Nanobody variants against a ribonuclease P protein component

The target is the ribonuclease P protein component from Katanobacteria: MLPRQYRLTDDYDYRRVRRLGKIYQTPFFIISFAPSKDPKSIRFGFIVSKKIDKRAVIRNRVTRLMREMVSLSINNIPLGFDFVFIAKARMLNADLSLIKSAFSSFLTSFR

The starting nanobody, numbered sequentially like the target, is: QVQLVESGGGSVQPGGSLRLSCVVSGYGYTIFYVGWFRQVPGKGLEWVSGIMVSDGITYYADSVKGRFTISQDNAKNTVYLQMNSLKPEDTAMYYCAALARDLETGLWERYWGKGTQVTVSS

Modelled complex:
Amino acid sequence: MLPRQYRLTDDYDYRRVRRLGKIYQTPFFIISFAPSKDPKSIRFGFIVSKKIDKRAVIRNRVTRLMREMVSLSINNIPLGFDFVFIAKARMLNADLSLIKSAFSSFLTSFR
Amino acid sequence: QVQLVESGGGSVQPGGSLRLSCVVSGYGYTIFYVGWFRQVPGKGLEWVSGIMVSDGITYYADSVKGRFTISQDNAKNTVYLQMNSLKPEDTAMYYCAALARDLETGLWERYWGKGTQVTVSS
């Protein structure tokens, strides 16, 4: 679904983006993002806490929804940034169209 | 089109200071982020520092934290890189780059300056 080249995999990069990143709030998730060291790269990480739901099947569904949302929007996102999505409880009742709409609002705020 | 013009490079001794300027001009785009990059001949491009133009949030590579300061003057459409405590390993061609969004299409474009040389030697 989301190719390996677009995945944040390094704990250092997750911590850097979460600590230093610019924050954007949506009803479904928080987006933290910061410049990448590589101006040609774009990478995404996803966090779904057990506080959202104890069941791993449900948390994995939430992660998959966010990955699909990003994959469908990839051409509208600028290179040279790392992104971390942190799910909120409202993701439990969300579908793809709702979260794509919220993400589109974020993408418009890139001005 | 967006154009970037760097200035302020030169030769200094170790421990010295230089202030680089990046003047950003153009129309039809919103400038989102301006970054400084450097390149030593035969080596890859290294990100140095960046600033989010709209809210002024700044970022630094570990190799320059505490020595370099990025800032902006929106009235002059200029981004500055103050470089203090310069070391020989800071010797490089310095480029500024802007990430801009076309106001009509929403498409993203990265623009680069021609560079300014910084040389730190005894």

Every structure and binding effect described here is a computer prediction, not a measurement.

1. With p.Tyr59Phe + p.Trp108Tyr, the modelled interface deteriorates sharply. In the parent sequence, CDR2 Tyr59 lies against the target's Leu20, Ala34 and Pro35, and CDR3 Trp108 covers its Pro78 and Phe110. One edit removes a hydroxyl and the other shrinks a ring. The variant cannot be placed reliably on the target, so it is unclear which matters.

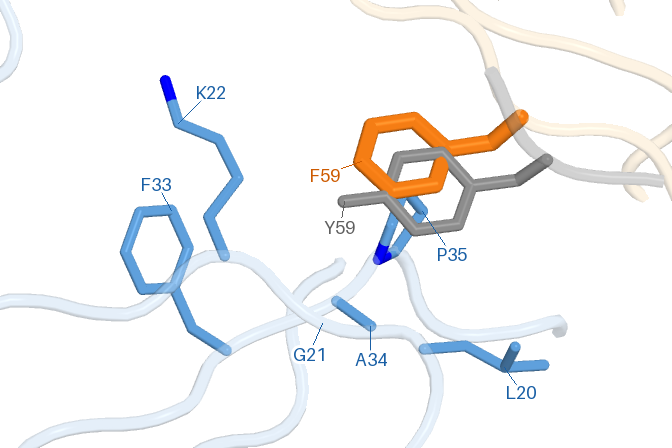
The p.Tyr59Phe edit near the target's Leu20, Ala34 and Pro35, with the old side chain gray, the new one orange and target residues blue. Dashes in these pictures mark polar contacts in a single prediction; the text follows the consensus of the predictions, so the two can differ.

2. The p.Tyr33Ile + p.Asp55Glu variant is a much poorer predicted binder. CDR1 Tyr33 rests on the target's Pro35 and Phe81, and branched isoleucine may be a poor substitute for its flat ring. CDR2 Asp55 forms a salt bridge with the target's Lys22, and glutamate keeps the charge but holds it farther out. No dependable pose emerges to test either idea.

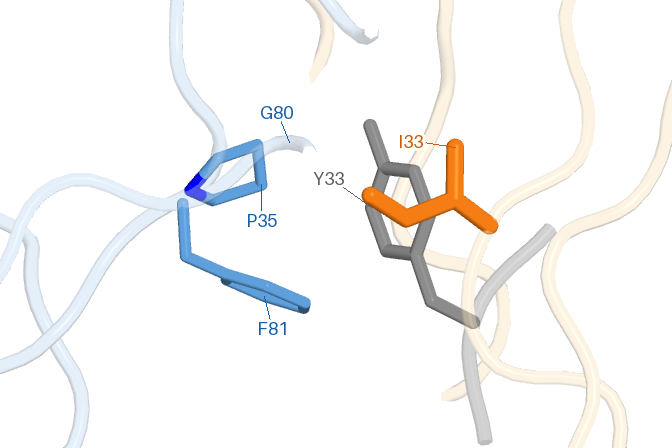
The p.Tyr33Ile edit beside the target's Pro35 and Phe81.

3. Trying p.Phe32Tyr + p.Glu104Arg gives a large predicted loss. CDR1 Phe32 sits against the target's Phe81 and Phe110, and the edit adds a hydroxyl to it. Binder Glu104 has no consistent contact, though reversing its charge could alter the CDR3 loop or be unfavorable near such a basic target. With the variant's position uncertain, contacts cannot settle the cause.

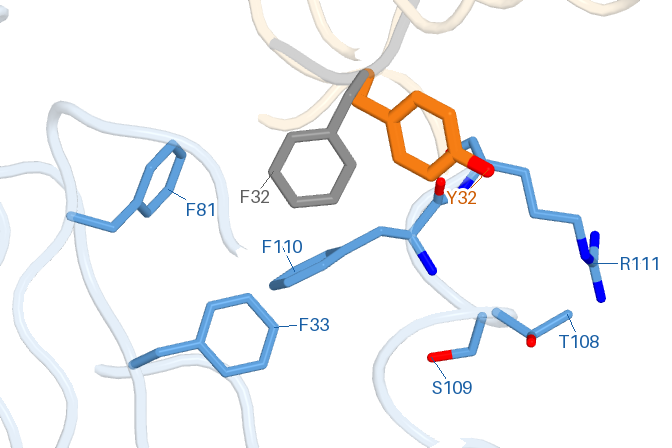
The p.Phe32Tyr edit, overlaid on the parent's pose, near the target's Phe81 and Phe110.

4. Next, p.Asp55Ser + p.Arg101Lys ranks far lower in the predictions. Serine cannot reproduce the salt bridge from binder Asp55 to target Lys22. CDR3 Arg101 hydrogen-bonds to the backbone of the target's Leu107, and lysine keeps the charge with less reach and fewer donors. Both polar links may suffer, but the model finds no convincing complex.

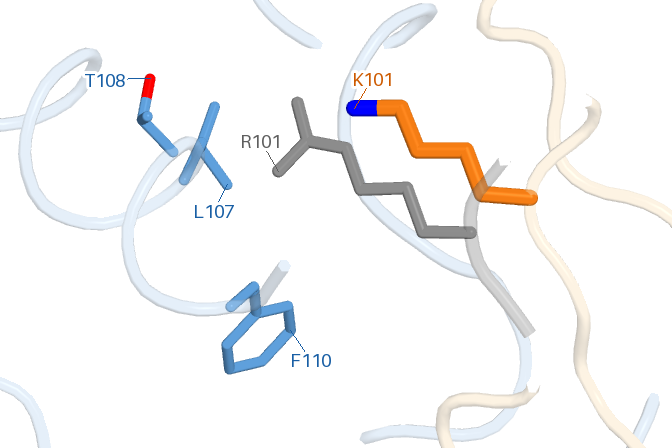
The p.Arg101Lys edit near the target's Leu107, Thr108 and Phe110.

5. For p.Tyr33Phe + p.Ile57Val, the predicted loss is large. Binder position 33 keeps a ring to offer the target's Pro35 and Phe81, giving up only its hydroxyl. In CDR2, valine has one carbon fewer than Ile57 to lay against the target's Lys22. Both edits are conservative, yet together they leave the pose unresolved.

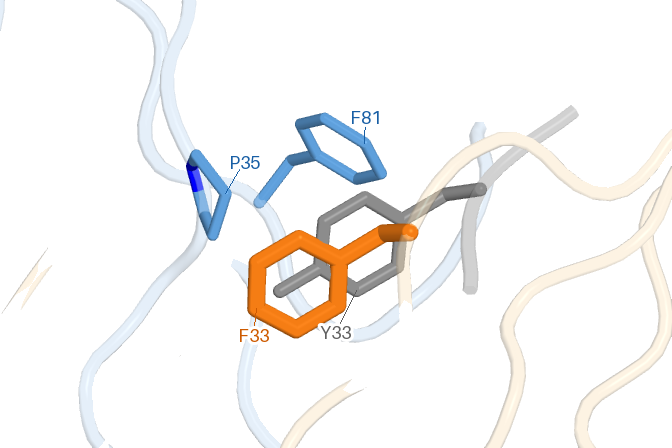
The p.Tyr33Phe edit beside the target's Pro35 and Phe81.

6. The pair p.Trp108Val + p.Arg110Val makes a far poorer predicted binder. Valine offers much less surface than binder Trp108 spreads over the target's Pro78 and Phe110. It also cannot reproduce the reach of CDR3 Arg110, which touches the target's Pro39 and hydrogen-bonds to the Leu79 backbone. No trustworthy pose shows which loss counts.

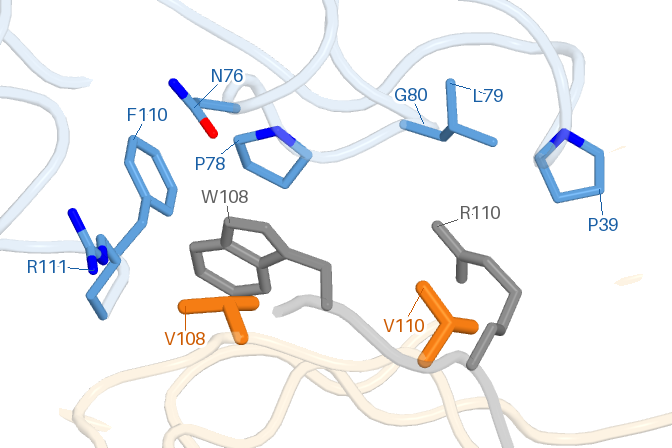
The p.Trp108Val and p.Arg110Val edits near the target's Pro39, Pro78, Leu79 and Phe110.

7. Under p.Thr30Pro + p.Tyr33Asp, the modelled interface deteriorates badly. Binder Thr30 touches the target's Arg111, and proline there would restrict the CDR1 backbone. Aspartate at binder position 33 puts a charge where a ring meets the target's nonpolar Pro35 and Phe81. That is plausibly costly, although the binder's placement is too uncertain to confirm it.

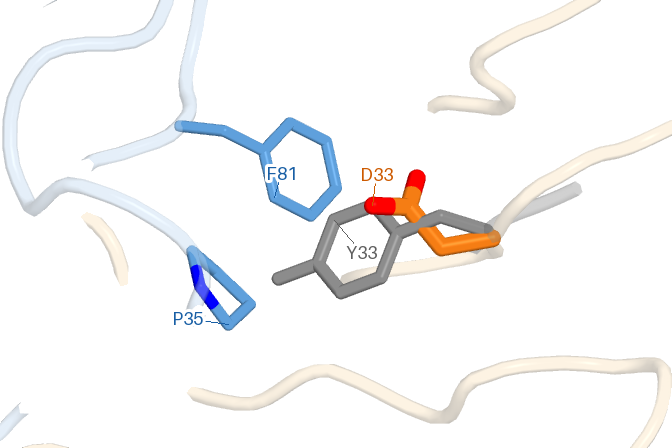
The p.Tyr33Asp edit, overlaid on the parent's pose, beside the target's Pro35 and Phe81.

8. Combining p.Phe32Tyr + p.Asp55Thr brings a steep predicted loss. Tyrosine retains the ring that faces the target's Phe81 and Phe110, while threonine removes the charge that pairs with its Lys22. Again there is no reliable pose. Every variant so far that alters binder Asp55 fares badly, which hints that the salt bridge matters.

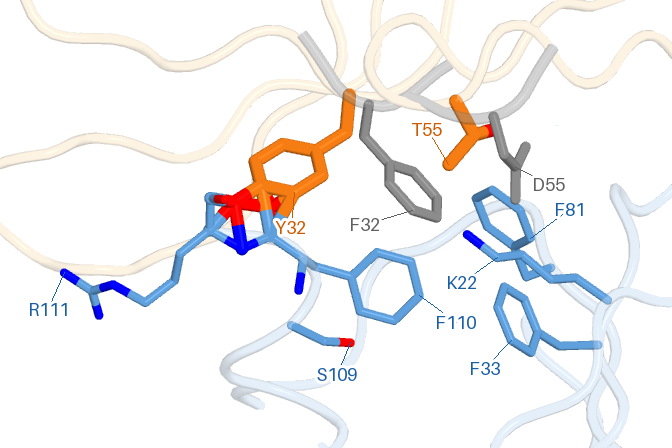
The p.Phe32Tyr and p.Asp55Thr edits near the target's Lys22, Phe81 and Phe110.

9. The p.Thr30Tyr + p.Leu99Phe variant ranks well below the parent sequence in the predictions. Both edits add bulk, one where binder Thr30 meets the target's Arg111 and the other where CDR3 Leu99 fits against its Pro78 and Phe81. Crowding is possible, but the model cannot dock this variant with any certainty.

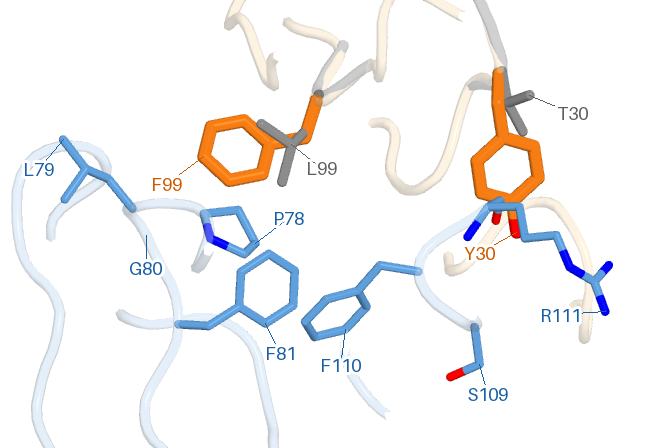
The p.Leu99Phe and p.Thr30Tyr edits, overlaid on the parent's pose, near the target's Pro78, Phe81 and Arg111.

10. A much poorer predicted binder results from p.Tyr59Gly + p.Arg110Lys. Glycine strips away the binder ring that covers the target's Leu20, Ala34 and Pro35, and may loosen the backbone. Lysine keeps the charge of binder Arg110 but might miss the target's Leu79 backbone. Losing the ring is the bigger chemical change, though no clear pose supports blaming it.

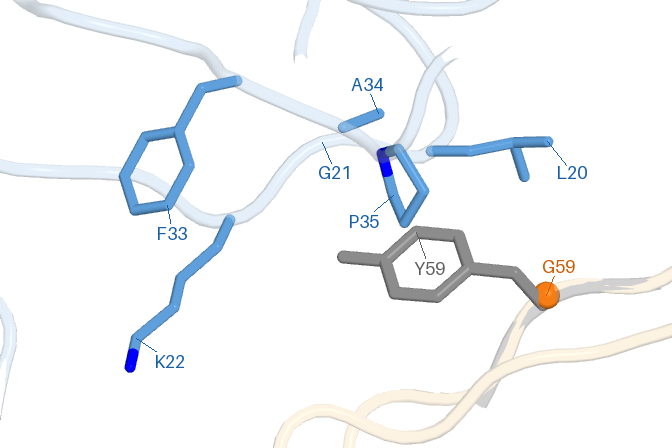
The p.Tyr59Gly edit, overlaid on the parent's pose, near the target's Leu20, Ala34 and Pro35.

11. With p.Asp55Ser + p.Trp108Phe, the predicted ranking falls a long way. Phenylalanine offers the target's Pro78 and Phe110 a smaller aromatic face, and serine again forfeits the salt bridge to its Lys22. The pose is undetermined, and because Ser55 also appears in variant 4, this says little about phenylalanine itself. The starting design remains the parent sequence.

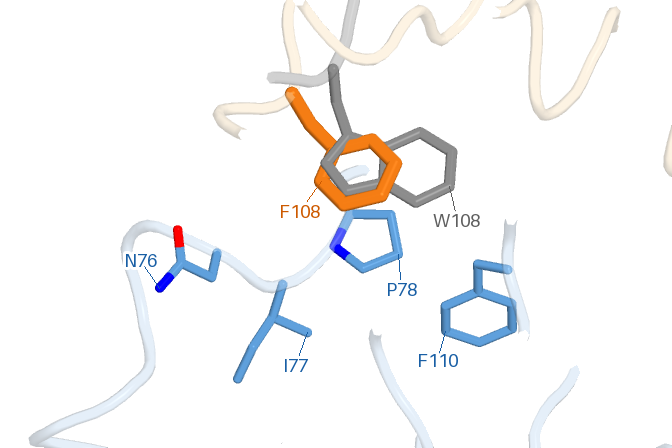
The p.Trp108Phe edit near the target's Pro78 and Phe110.

12. With p.Ile57Phe + p.Arg110Ser, the modelled interface improves. Binder Phe57 keeps the contact with target Lys22 and extends it to Gly21, plausibly because a flat ring lies well along a glycine and a lysine's hydrocarbon stem. Binder Ser110 makes no consistent contact, so the arginine's links to the target's Pro39 and Leu79 are dispensable here.

Other contacts shift too. Binder Tyr59 gains a hydrogen bond to the target's Phe33 backbone, framework Asp62 gains a salt bridge with target Arg19, and framework Trp47 moves from target Lys37 to Pro35. Binder Met52 leaves that proline, and Arg101 loses its bond to target Leu107. Neither edit can be credited alone, and both carry forward in the new parent sequence.

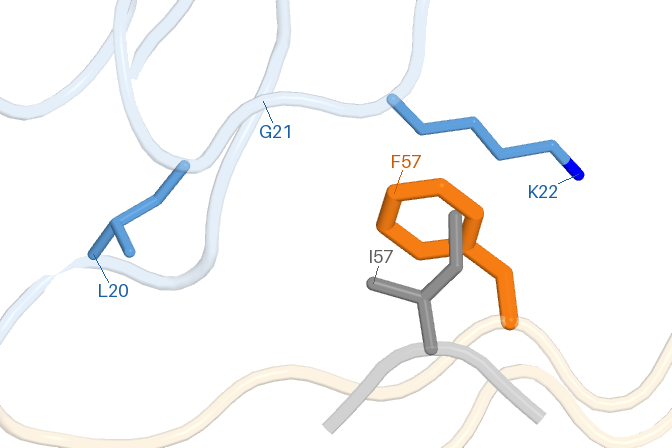
The p.Ile57Phe edit beside the target's Leu20, Gly21 and Lys22.

13. Against this new parent sequence, p.Phe32Ser + p.Trp108Leu is a predicted loss. Binder Ser32 touches the target's Phe110 and Arg111 and hydrogen-bonds to their backbones, but no longer reaches Phe81. Binder Leu108 still meets the target's Pro78 and Phe110. Binder Met52 also trades target Phe81 for Phe110, while Trp47 and Arg101 regain their contacts with target Lys37 and Leu107. The added hydrogen bonds apparently do not make up for two lost rings and thinner coverage of target Phe81.

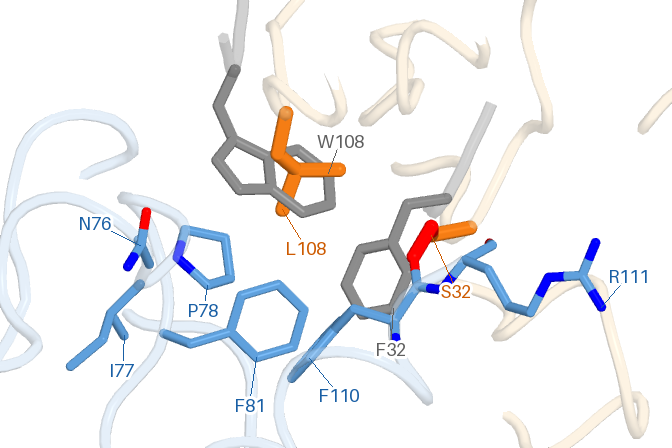
The p.Phe32Ser and p.Trp108Leu edits near the target's Pro78, Phe81, Phe110 and Arg111.

14. For p.Phe32Ile + p.Phe57Trp, the modelled interface deteriorates severely. Isoleucine is hydrophobic, but its branched shape may fit the target's Phe81 and Phe110 less well than a ring. Tryptophan could be too large for the spot by the target's Gly21 and Lys22. Without a credible pose, both explanations are guesses.

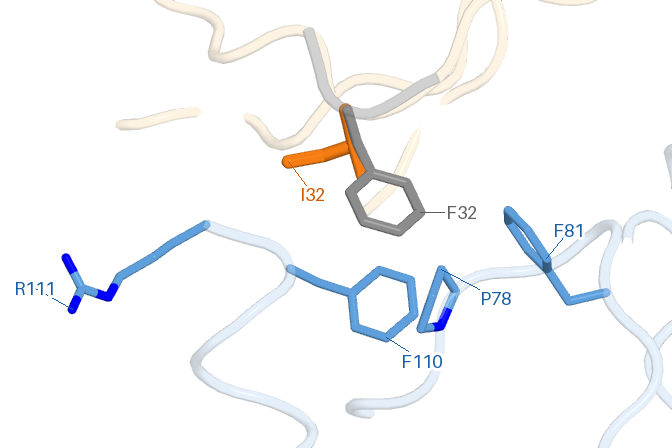
The p.Phe32Ile edit near the target's Phe81 and Phe110.

15. The p.Tyr59Asn + p.Leu99Phe variant is a far poorer predicted binder. Binder Tyr59 now bonds to the target's Phe33 backbone while lying against Ala34, Pro35 and Phe81. Asparagine can hydrogen-bond but lacks that reach and surface. Phenylalanine at binder position 99 may crowd the target's Pro78 and Phe81, and, as in variant 9, no firm pose results.

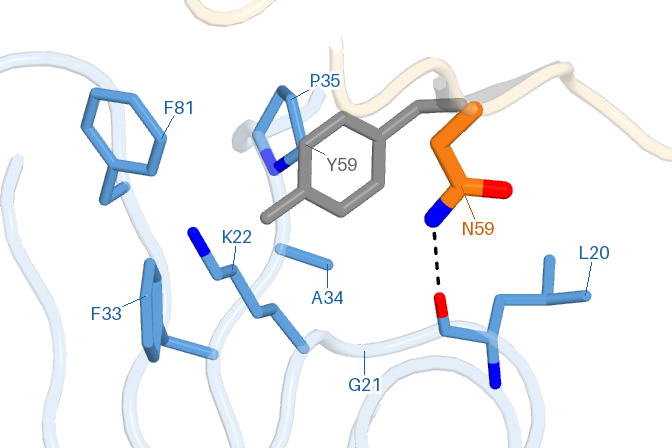
The p.Tyr59Asn edit near the target's Phe33, Ala34, Pro35 and Phe81.

16. A heavy predicted loss follows p.Phe32Asn + p.Tyr59Thr. Both edits replace a binder ring that touches the target's Phe81 with a small polar group. Threonine has a hydroxyl, but probably too close to its own backbone to reach the target's Phe33. The model gives no usable placement for checking this.

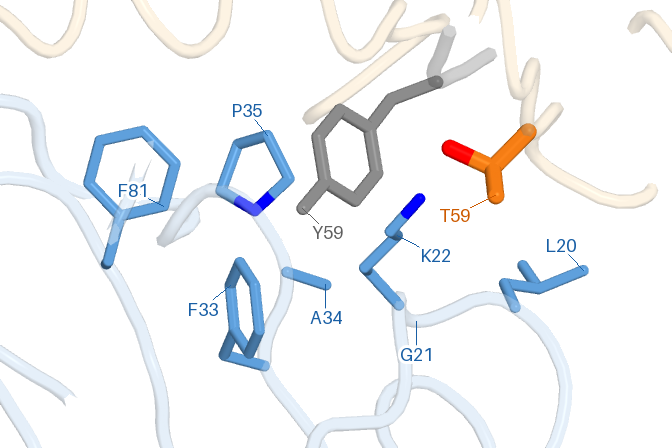
The p.Tyr59Thr edit near the target's Phe33, Ala34, Pro35 and Phe81.

17. Testing p.Tyr33Ser + p.Trp108Val yields a far lower predicted ranking. The binder gives up one ring facing the target's Pro35 and Phe81 and another facing its Pro78 and Phe110. Too little nonpolar surface may remain, although the uncertain pose leaves that an inference.

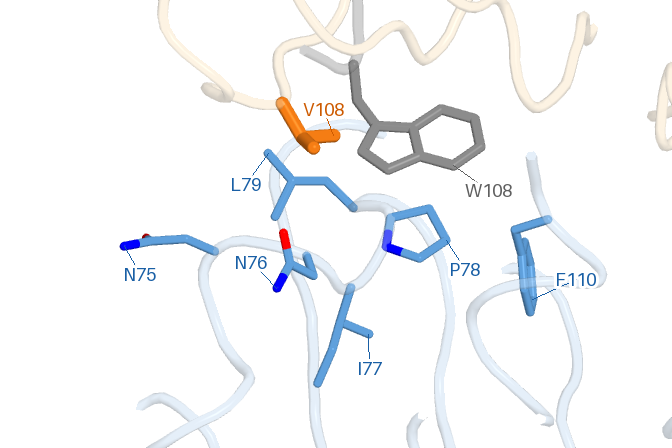
The p.Trp108Val edit near the target's Pro78 and Phe110.

18. The pair p.Phe32Tyr + p.Trp108Tyr gives a predicted gain. Binder Tyr32 keeps the target's Phe81 and Phe110, adds Pro78, and hydrogen-bonds to the Leu79 backbone, presumably through its new hydroxyl. Binder Tyr108 leaves target Phe110 and lies along Asn76, Ile77, Pro78 and Leu79. Binder Met52 shifts from target Phe33 to Phe110, Leu99 shifts from Pro78 to Gly80, and Tyr59 picks up Leu20.

The smaller ring at binder position 108 may make room for Tyr32. Each edit appears earlier in heavily losing variants (1, 3 and 8), with other partners and another parent sequence, so the benefit may depend on this combination. Both edits are kept.

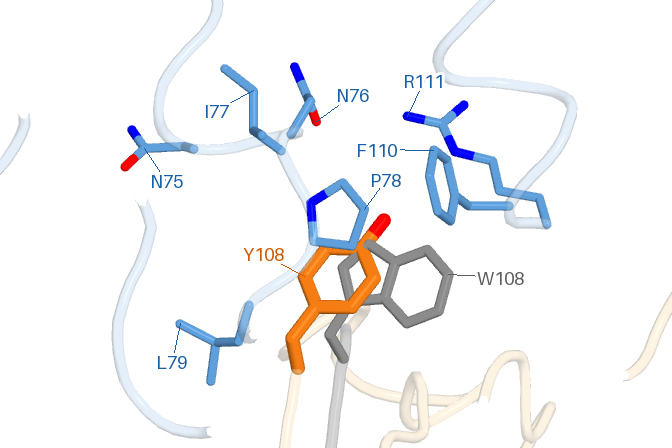
The p.Trp108Tyr edit beside the target's Asn76, Ile77, Pro78 and Leu79.

Variant 18 is the best design overall, carrying p.Phe32Tyr + p.Ile57Phe + p.Trp108Tyr + p.Arg110Ser. It is a far better predicted binder than the starting design, and its interface is modelled with confidence.

Its sequence is: QVQLVESGGGSVQPGGSLRLSCVVSGYGYTIYYVGWFRQVPGKGLEWVSGIMVSDGFTYYADSVKGRFTISQDNAKNTVYLQMNSLKPEDTAMYYCAALARDLETGLYESYWGKGTQVTVSS

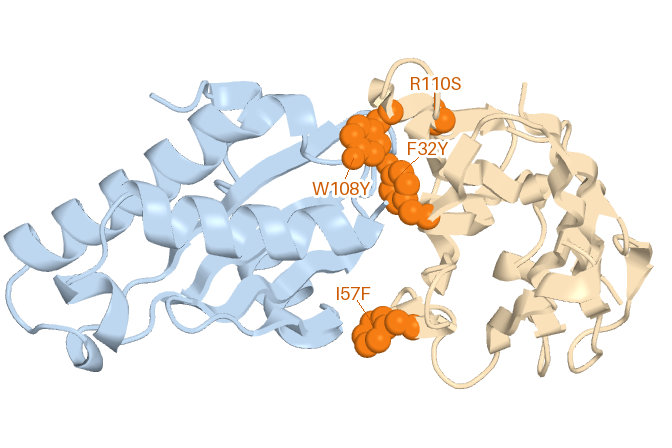
The whole final complex, with the target pale blue, the binder pale orange and the side chains that differ from the start as orange spheres.

The predictions favor covering the target's nonpolar surface around Pro35, Pro78, Phe81 and Phe110 with aromatic side chains, supported by binder Met52. Tyrosine suits binder positions 32 and 59, where it combines ring contacts with hydrogen bonds to the target's Leu79 and Phe33 backbones. They also favor keeping binder Tyr33 against target Pro35 and Phe81, and pairing Tyr32 with Tyr108 along the target's Asn76 to Leu79. Binder Leu99 sits beside target Leu79 and Gly80, and framework Phe37 and Trp112 meet target Pro39.

Near the target's basic residues, the favored arrangement has binder Phe57 against Lys22, with Asp55 and Asp62 forming salt bridges to Lys22 and Arg19. Binder position 110 can be a small serine, at least alongside Phe57. Binder Arg101 ends up near the like-charged target Arg111, a possible weak point.

The predictions argue against replacing the interface rings with small or branched side chains, altering binder Tyr33, Asp55 or Tyr59, or enlarging Leu99 to phenylalanine or Phe57 to tryptophan. Since every variant changes two residues, these preferences are inferences from pairs, and none has been checked by experiment.